A tryptophan on one of the target's strands, with tyrosines and aliphatic residues nearby, marked the site addressed in this design run. The target was the nucleoside diphosphate kinase regulator of Gilvimarinus, or possibly one domain of it, and the binder was a helical miniprotein of 85 residues. All structures and effects described here were computed, and none was confirmed by experiment.

Target sequence: MAVKKPKIVVSQDVYETLCRMIDARDGDPAAELLLDELERAKRVKPGKLPRDVVTVNSKVTFVVQSTSKSYTYQLVYPQHVSGNAQALSVFSPAGSALLGLSPGQSIDWPVKSGQSSVIEVTTVEPPEKG

Starting binder sequence: SLYERAEAYANLAKNDFEIAVEPKYMVEFAAEQAINLLDEGMVLAKLDEGSESEEERKERERIEKRLEELKEKVKKTLEEWKRNN

The binder's first helix lay along the target's strands and loops, while the following loop and second helix approached target Pro93. Each step altered the parent sequence, meaning the best design up to that point, and was compared with it.

In the first step, phenylalanine in place of binder Tyr25, together with tyrosine in place of binder Lys73, was predicted to improve binding. Loop residue Tyr25 had rested against target Pro93, Trp109 and Pro110. Phe25 kept Trp109 and met Ser117 and Ile119 instead of the prolines, a setting that may suit a ring without a hydroxyl. Position 73, in the third helix, had no consistent target contact in either form. Elsewhere, binder Gln33 gained a hydrogen bond to target Arg25, and binder Ile19 lost contact with Trp109. The two effects could not be separated, and both substitutions were carried forward.

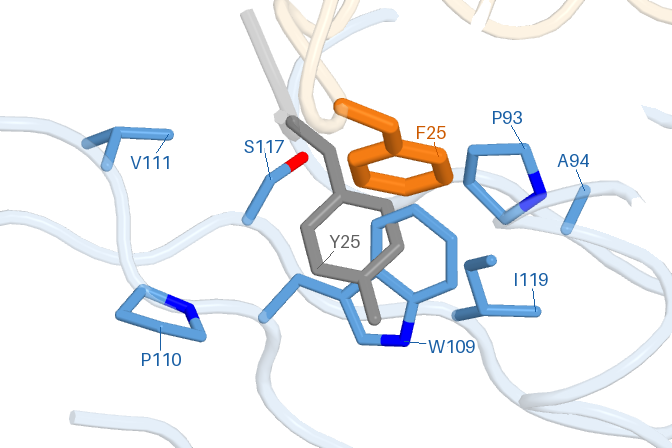
Phenylalanine (orange) in place of binder Tyr25 (gray), with target residues including Pro93, Trp109, Ser117 and Ile119 in blue. Dashes in these pictures mark polar contacts in a single prediction; the description keeps to bonds found in a majority of the models.

Lysine in place of binder Pro23 was strongly disfavored by the calculation. The proline, at the end of the first helix, had touched target Val64 and made a backbone hydrogen bond to Ser117. The variant could not be placed reliably on the target, possibly because a charged side chain was ill suited to these largely nonpolar surroundings.

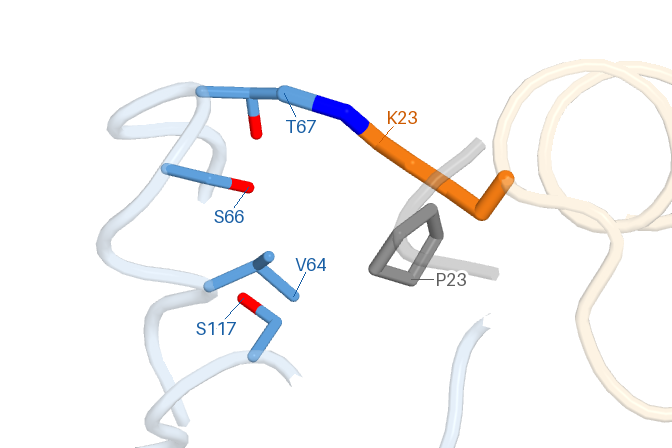
Lysine in place of binder Pro23, near target Val64, Ser66, Thr67 and Ser117.

With glycine in place of binder Met26, predicted affinity was lower. The methionine had extended from the loop onto target Pro93 and Trp109, whereas glycine only grazed Val111. Removing the side chain probably left these nonpolar rings less well covered.

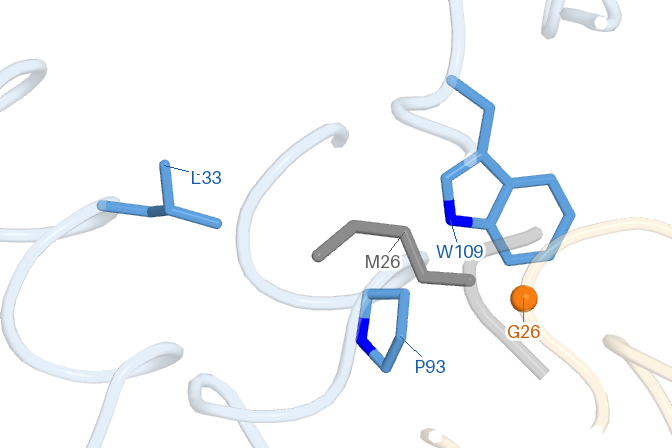
Glycine in place of binder Met26, with target Leu33, Pro93 and Trp109.

The next step put tryptophan in place of binder Tyr9 and aspartate in place of Glu22, and was predicted to be highly deleterious. Both positions lay in the first helix, where Tyr9 had contacted target Val81, and Glu22 had lain against Thr67 and formed a salt bridge with Lys69. No dependable binding arrangement emerged. The larger ring, the shorter reach of the acid, or both could have been responsible.

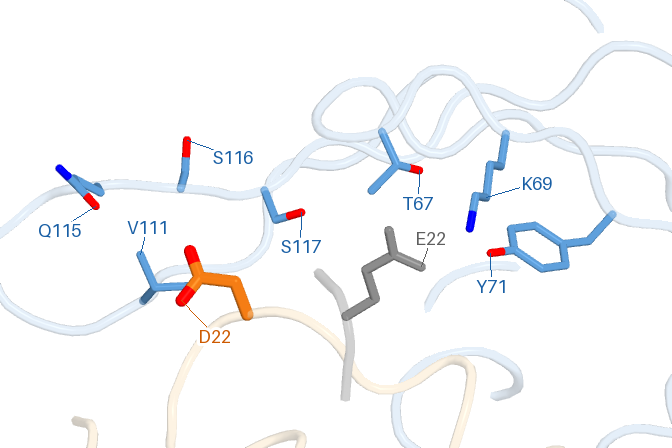
Aspartate in place of binder Glu22, overlaid on the parent's pose, near target Thr67, Lys69 and Tyr71.

Lysine in place of binder Phe25, combined with glutamate in place of Phe29, was predicted to impair binding severely. Phe25 had covered target Trp109, Ser117 and Ile119, and Phe29, in the second helix, had covered target Pro29, Ala30 and Pro93. The variant's position on the target was uncertain. Charged groups were presumably poor replacements for aromatic rings on these mostly hydrophobic surfaces, although neither substitution was tested alone.

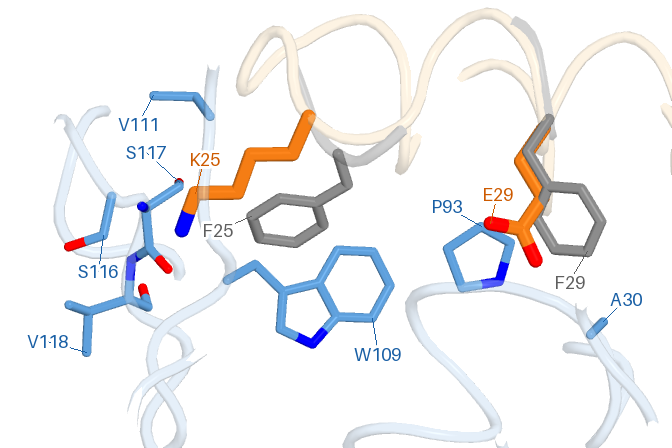
Lysine and glutamate in place of binder Phe25 and Phe29, overlaid on the parent's pose, with target Ala30, Pro93, Trp109 and Ser117.

Predicted affinity was much lower with methionine in place of binder Glu22, and no credible complex was obtained. Methionine offered similar length but could not pair with the charge of target Lys69, which suggested that this position needed polar character as well as reach.

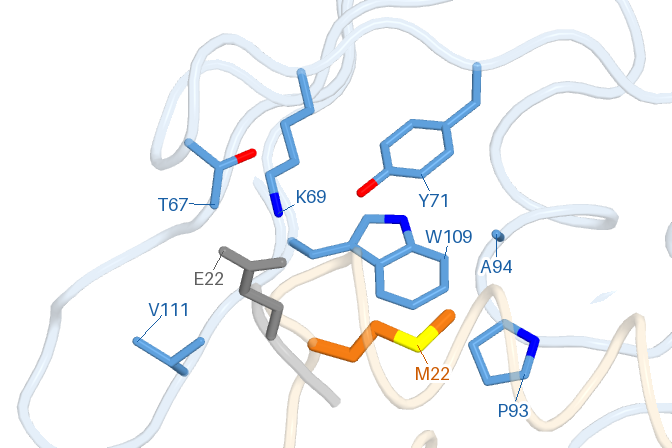
Methionine in place of binder Glu22, overlaid on the parent's pose, near target Thr67, Lys69 and Tyr71.

Glycine in place of binder Lys24 was predicted to be beneficial and was carried forward. The lysine, in the loop after the first helix, had only brushed target Val111, and glycine was similarly marginal against Pro110 and Val111. These contacts did not explain the gain. Glycine may have eased the turn through its greater backbone freedom.

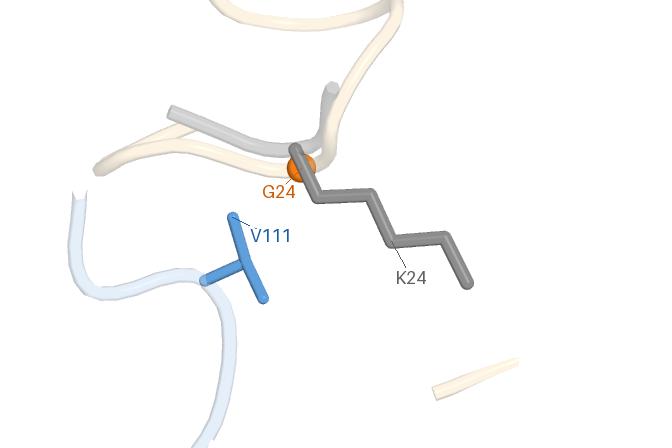
Glycine in place of binder Lys24, beside target Val111.

The calculation strongly disfavored leucine in place of binder Tyr9. Leucine did not maintain the contact with target Val81, and the binder shifted on the target. Binder Ala8 also left Val81 and Leu12 lost target Val76 and Ala87, while binder Asn15 moved onto Val81, and Glu22 and Pro23 onto target Tyr71. The tyrosine therefore appeared to help hold the helix in register.

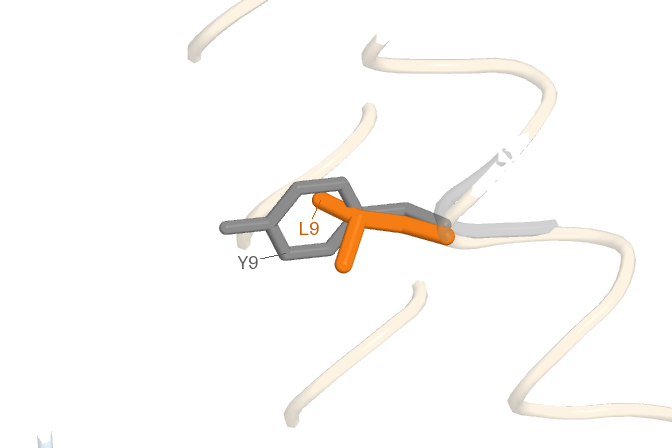
Leucine in place of binder Tyr9, with the parent overlaid on the new pose and no target residue near enough to be drawn.

Lysine in place of binder Glu22 was predicted to be highly deleterious. In this parent, the glutamate formed a salt bridge with target Lys69 and a hydrogen bond with Tyr71. Charge reversal would have set two lysines close together and removed a hydrogen-bond acceptor, a plausible reason why no reliable complex was found.

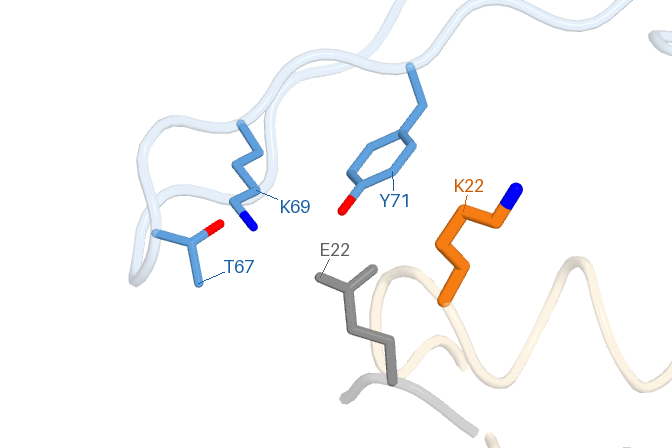
Lysine in place of binder Glu22, with target Thr67, Lys69 and Tyr71.

A step with lysine in place of binder Leu12 gave far lower predicted affinity. From the middle of the first helix, the leucine had filled a pocket formed by target Val76, Pro78, Val81, Ala87, Leu88 and Ser89. The variant had no well-defined placement, consistent with the cost of burying a charge among mostly nonpolar residues.

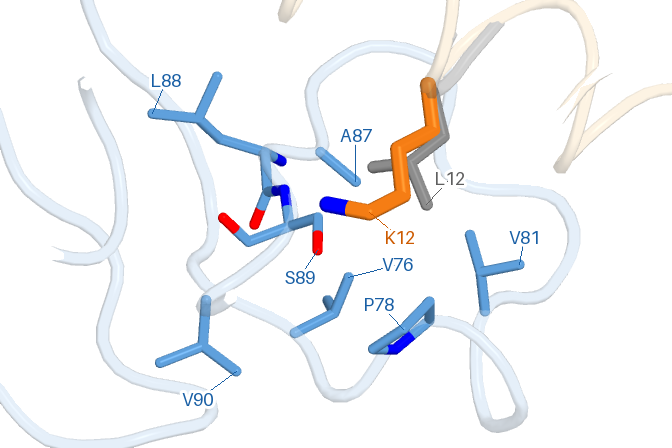
Lysine in place of binder Leu12, overlaid on the parent's pose, among target Val76, Pro78, Val81, Ala87, Leu88 and Ser89.

Glutamate in place of binder Asp16, with tryptophan in place of Gly24, was predicted to impair binding greatly. Asp16, in the first helix, had hydrogen-bonded to the backbone of target Ser89 and lain against Ser89 and Ser92. The longer glutamate touched Ser92 and Pro93 but lost that bond, and binder Leu12 lost target Val76. Trp24 made only glancing contact with Val111 and Lys112. The missing bond and a less flexible loop were both possible causes.

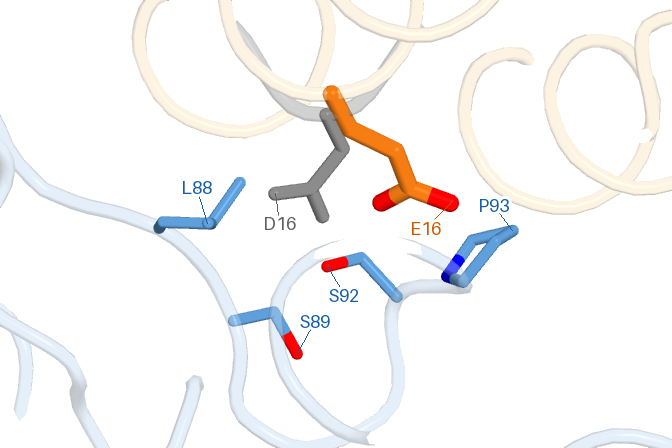
Glutamate in place of binder Asp16, with target Leu88, Ser89, Ser92 and Pro93.

Proline in place of binder Arg5 and threonine in place of Glu22 were together disfavored by the calculation. Position 5, early in the first helix, had no persistent target contact before or after. Threonine scarcely reached target Lys69 and Tyr71, so the glutamate's salt bridge and hydrogen bond were lost. This may have accounted for the decline, though proline could also have disturbed the helix.

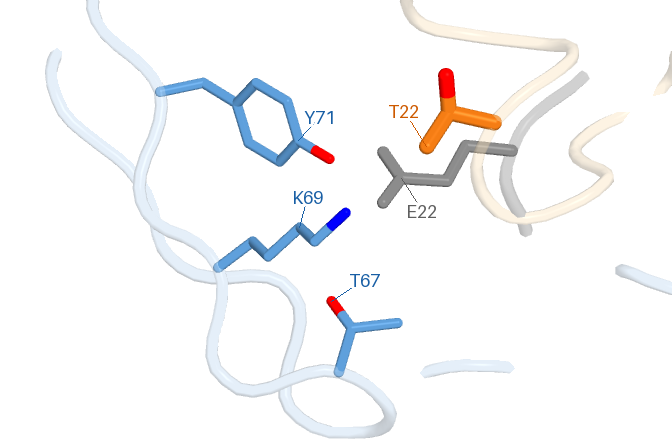
Threonine in place of binder Glu22, near target Thr67, Lys69 and Tyr71.

Arginine in place of binder Tyr9, paired with valine in place of Asn85, was predicted to be strongly deleterious. Tyr9 had rested on target Val81, and the C-terminal Asn85 had hydrogen-bonded to target Lys112. The variant could not be positioned with confidence. Loss of the tyrosine was a plausible cause given the leucine result, but the valine's share was unknown.

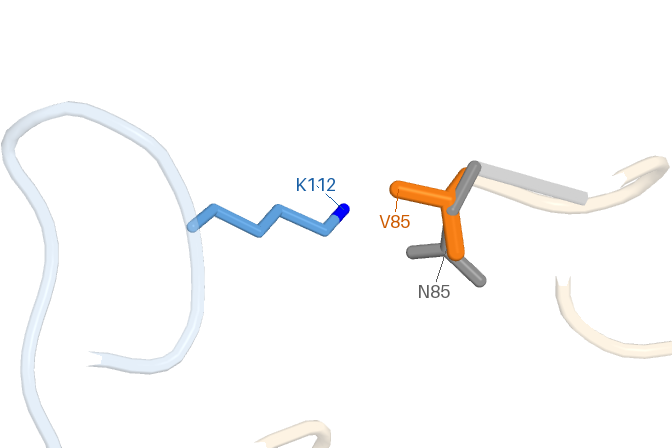
Valine in place of binder Asn85, overlaid on the parent's pose, beside target Lys112.

Predicted affinity fell sharply with tyrosine in place of binder Asn15. This first-helix asparagine had lain against target Tyr73 and hydrogen-bonded to the backbone of Ala85 and Ala87. No convincing complex formed with tyrosine, whose bulky ring probably could not reproduce the close fit of the amide to the target's main chain.

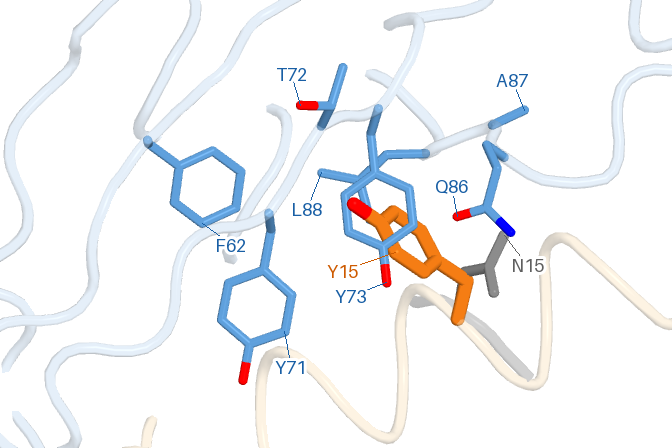
Tyrosine in place of binder Asn15, overlaid on the parent's pose, with target Tyr71, Tyr73, Ala87 and Leu88.

The combination of aspartate in place of binder Pro23 and phenylalanine in place of Gly24 was strongly disfavored by the calculation. In this parent, Pro23 rested on target Trp109. Aspartate instead touched Val64 and hydrogen-bonded to Ser66, Phe24 settled against Val111, and binder Ala30 lost target Pro93. The new contacts evidently did not compensate, perhaps because of the charge beside Val64, the loss of the loop glycine, or both.

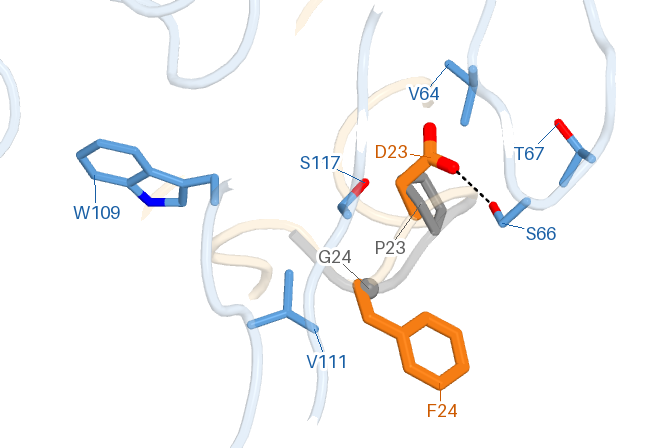
Aspartate and phenylalanine in place of binder Pro23 and Gly24, with target Val64, Ser66, Trp109 and Val111.

Phenylalanine in place of binder Asp16 was predicted to impair binding severely, and the variant's placement was unreliable. The ring could not accept a hydrogen bond from the backbone of target Ser89 and may have crowded Ser92. As with glutamate, the result suggested a preference for a short acceptor here.

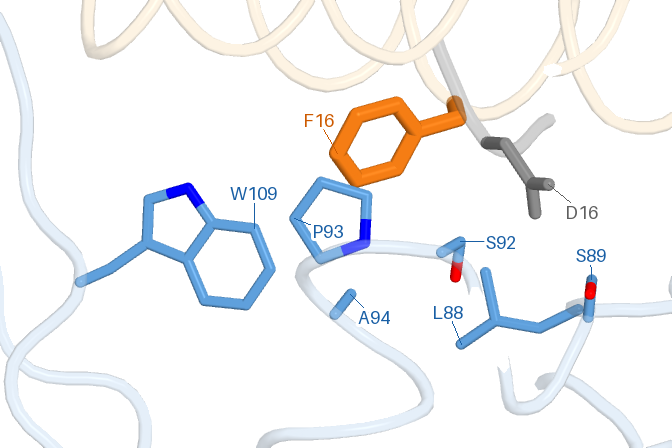
Phenylalanine in place of binder Asp16, near target Ser89, Ser92, Pro93 and Trp109.

With threonine in place of binder Asn15, predicted affinity was far lower, and no trustworthy pose was found. Threonine was small and polar, but lacked an amide, which can both donate and accept hydrogen bonds at target Ala85 and Ala87. Taken with the tyrosine variant, this pointed to a need for asparagine's particular geometry.

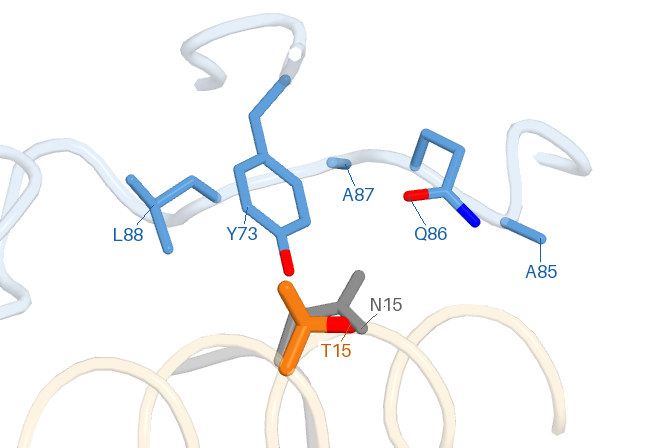
Threonine in place of binder Asn15, overlaid on the parent's pose, with target Tyr73, Ala85 and Ala87.

Isoleucine in place of binder Pro23 was predicted to improve binding greatly and was carried forward. Where proline had touched only target Trp109, isoleucine contacted Val64, Ala94 and Trp109, and its backbone hydrogen-bonded to Ser117. A branched hydrocarbon probably filled this recess better than proline or the charged lysine and aspartate. Binder Glu22 also gained contact with target Val64 and Tyr71 and a hydrogen bond to Thr67, while losing its salt bridge with Lys69. That ion pair was thus not essential to a favorable prediction.

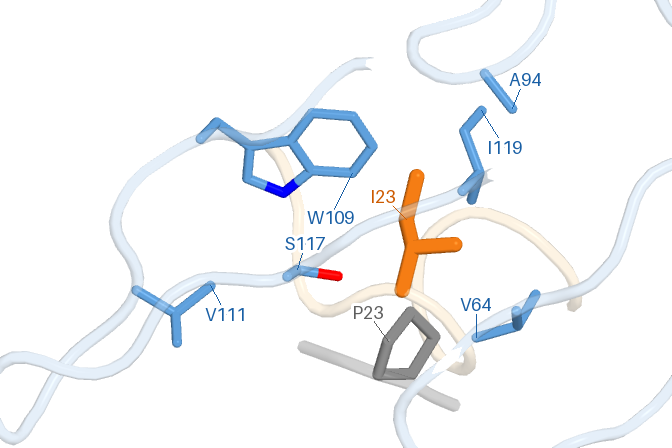
Isoleucine in place of binder Pro23, among target Val64, Ala94, Trp109 and Ser117.

Valine in place of binder Leu12 was predicted to be deleterious. The shorter side chain retained target Val81 and Ala87 but no longer reached Val76, Pro78, Leu88 or Ser89. The decline was milder than with lysine, as expected if valine suited the pocket's chemistry but underfilled it.

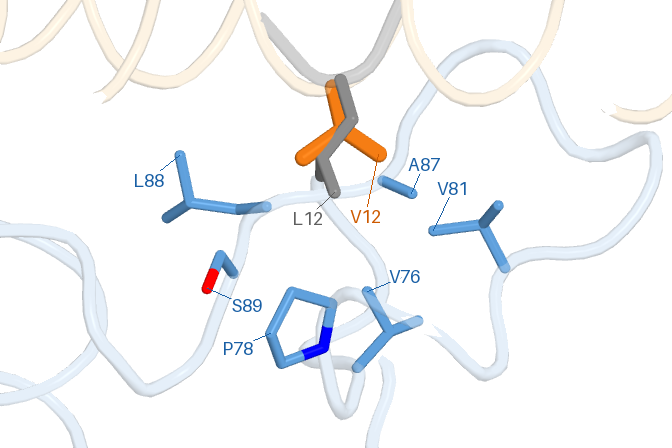
Valine in place of binder Leu12, with target Val76, Pro78, Val81, Ala87, Leu88 and Ser89.

The best design overall carried isoleucine in place of Pro23, glycine in place of Lys24, phenylalanine in place of Tyr25 and tyrosine in place of Lys73. Its interface was modelled with confidence, and the calculation favored it strongly over the starting design.

Final binder sequence: SLYERAEAYANLAKNDFEIAVEIGFMVEFAAEQAINLLDEGMVLAKLDEGSESEEERKERERIEKRLEELKEYVKKTLEEWKRNN

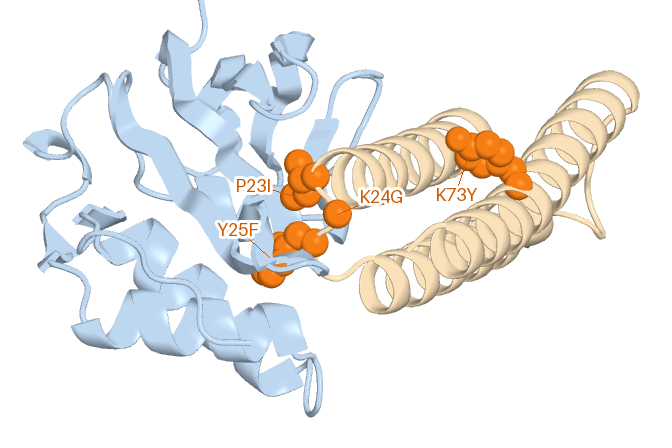
The whole final complex, with the target in pale blue, the binder in pale orange and the side chains that differ from the start as orange spheres.

Taken together, the predictions favored a first helix with well-fitted nonpolar side chains: binder Tyr9 on target Val81, Leu12 in the pocket lined by Val76, Pro78 and Leu88, and Ile23 between Val64, Ala94 and Trp109. Binder Ile19, which was never varied, lay between these anchors against target Phe62, Tyr71 and Tyr73. The preferred polar residues were binder Asn15 and Asp16, bonded to the target backbone at Ala85, Ala87 and Ser89, and Glu22, bonded to Thr67 and Tyr71. Beyond that helix, the predictions favored glycine at binder position 24 and hydrophobic cover from Phe25, Met26 and Phe29 over target Trp109, Pro93, Pro29 and Ala30, although the phenylalanines were assessed only in paired substitutions. They disfavored charges on these nonpolar surfaces, smaller side chains at binder positions 9, 12 and 26, and every tested replacement of the polar residues at 15, 16 and 22.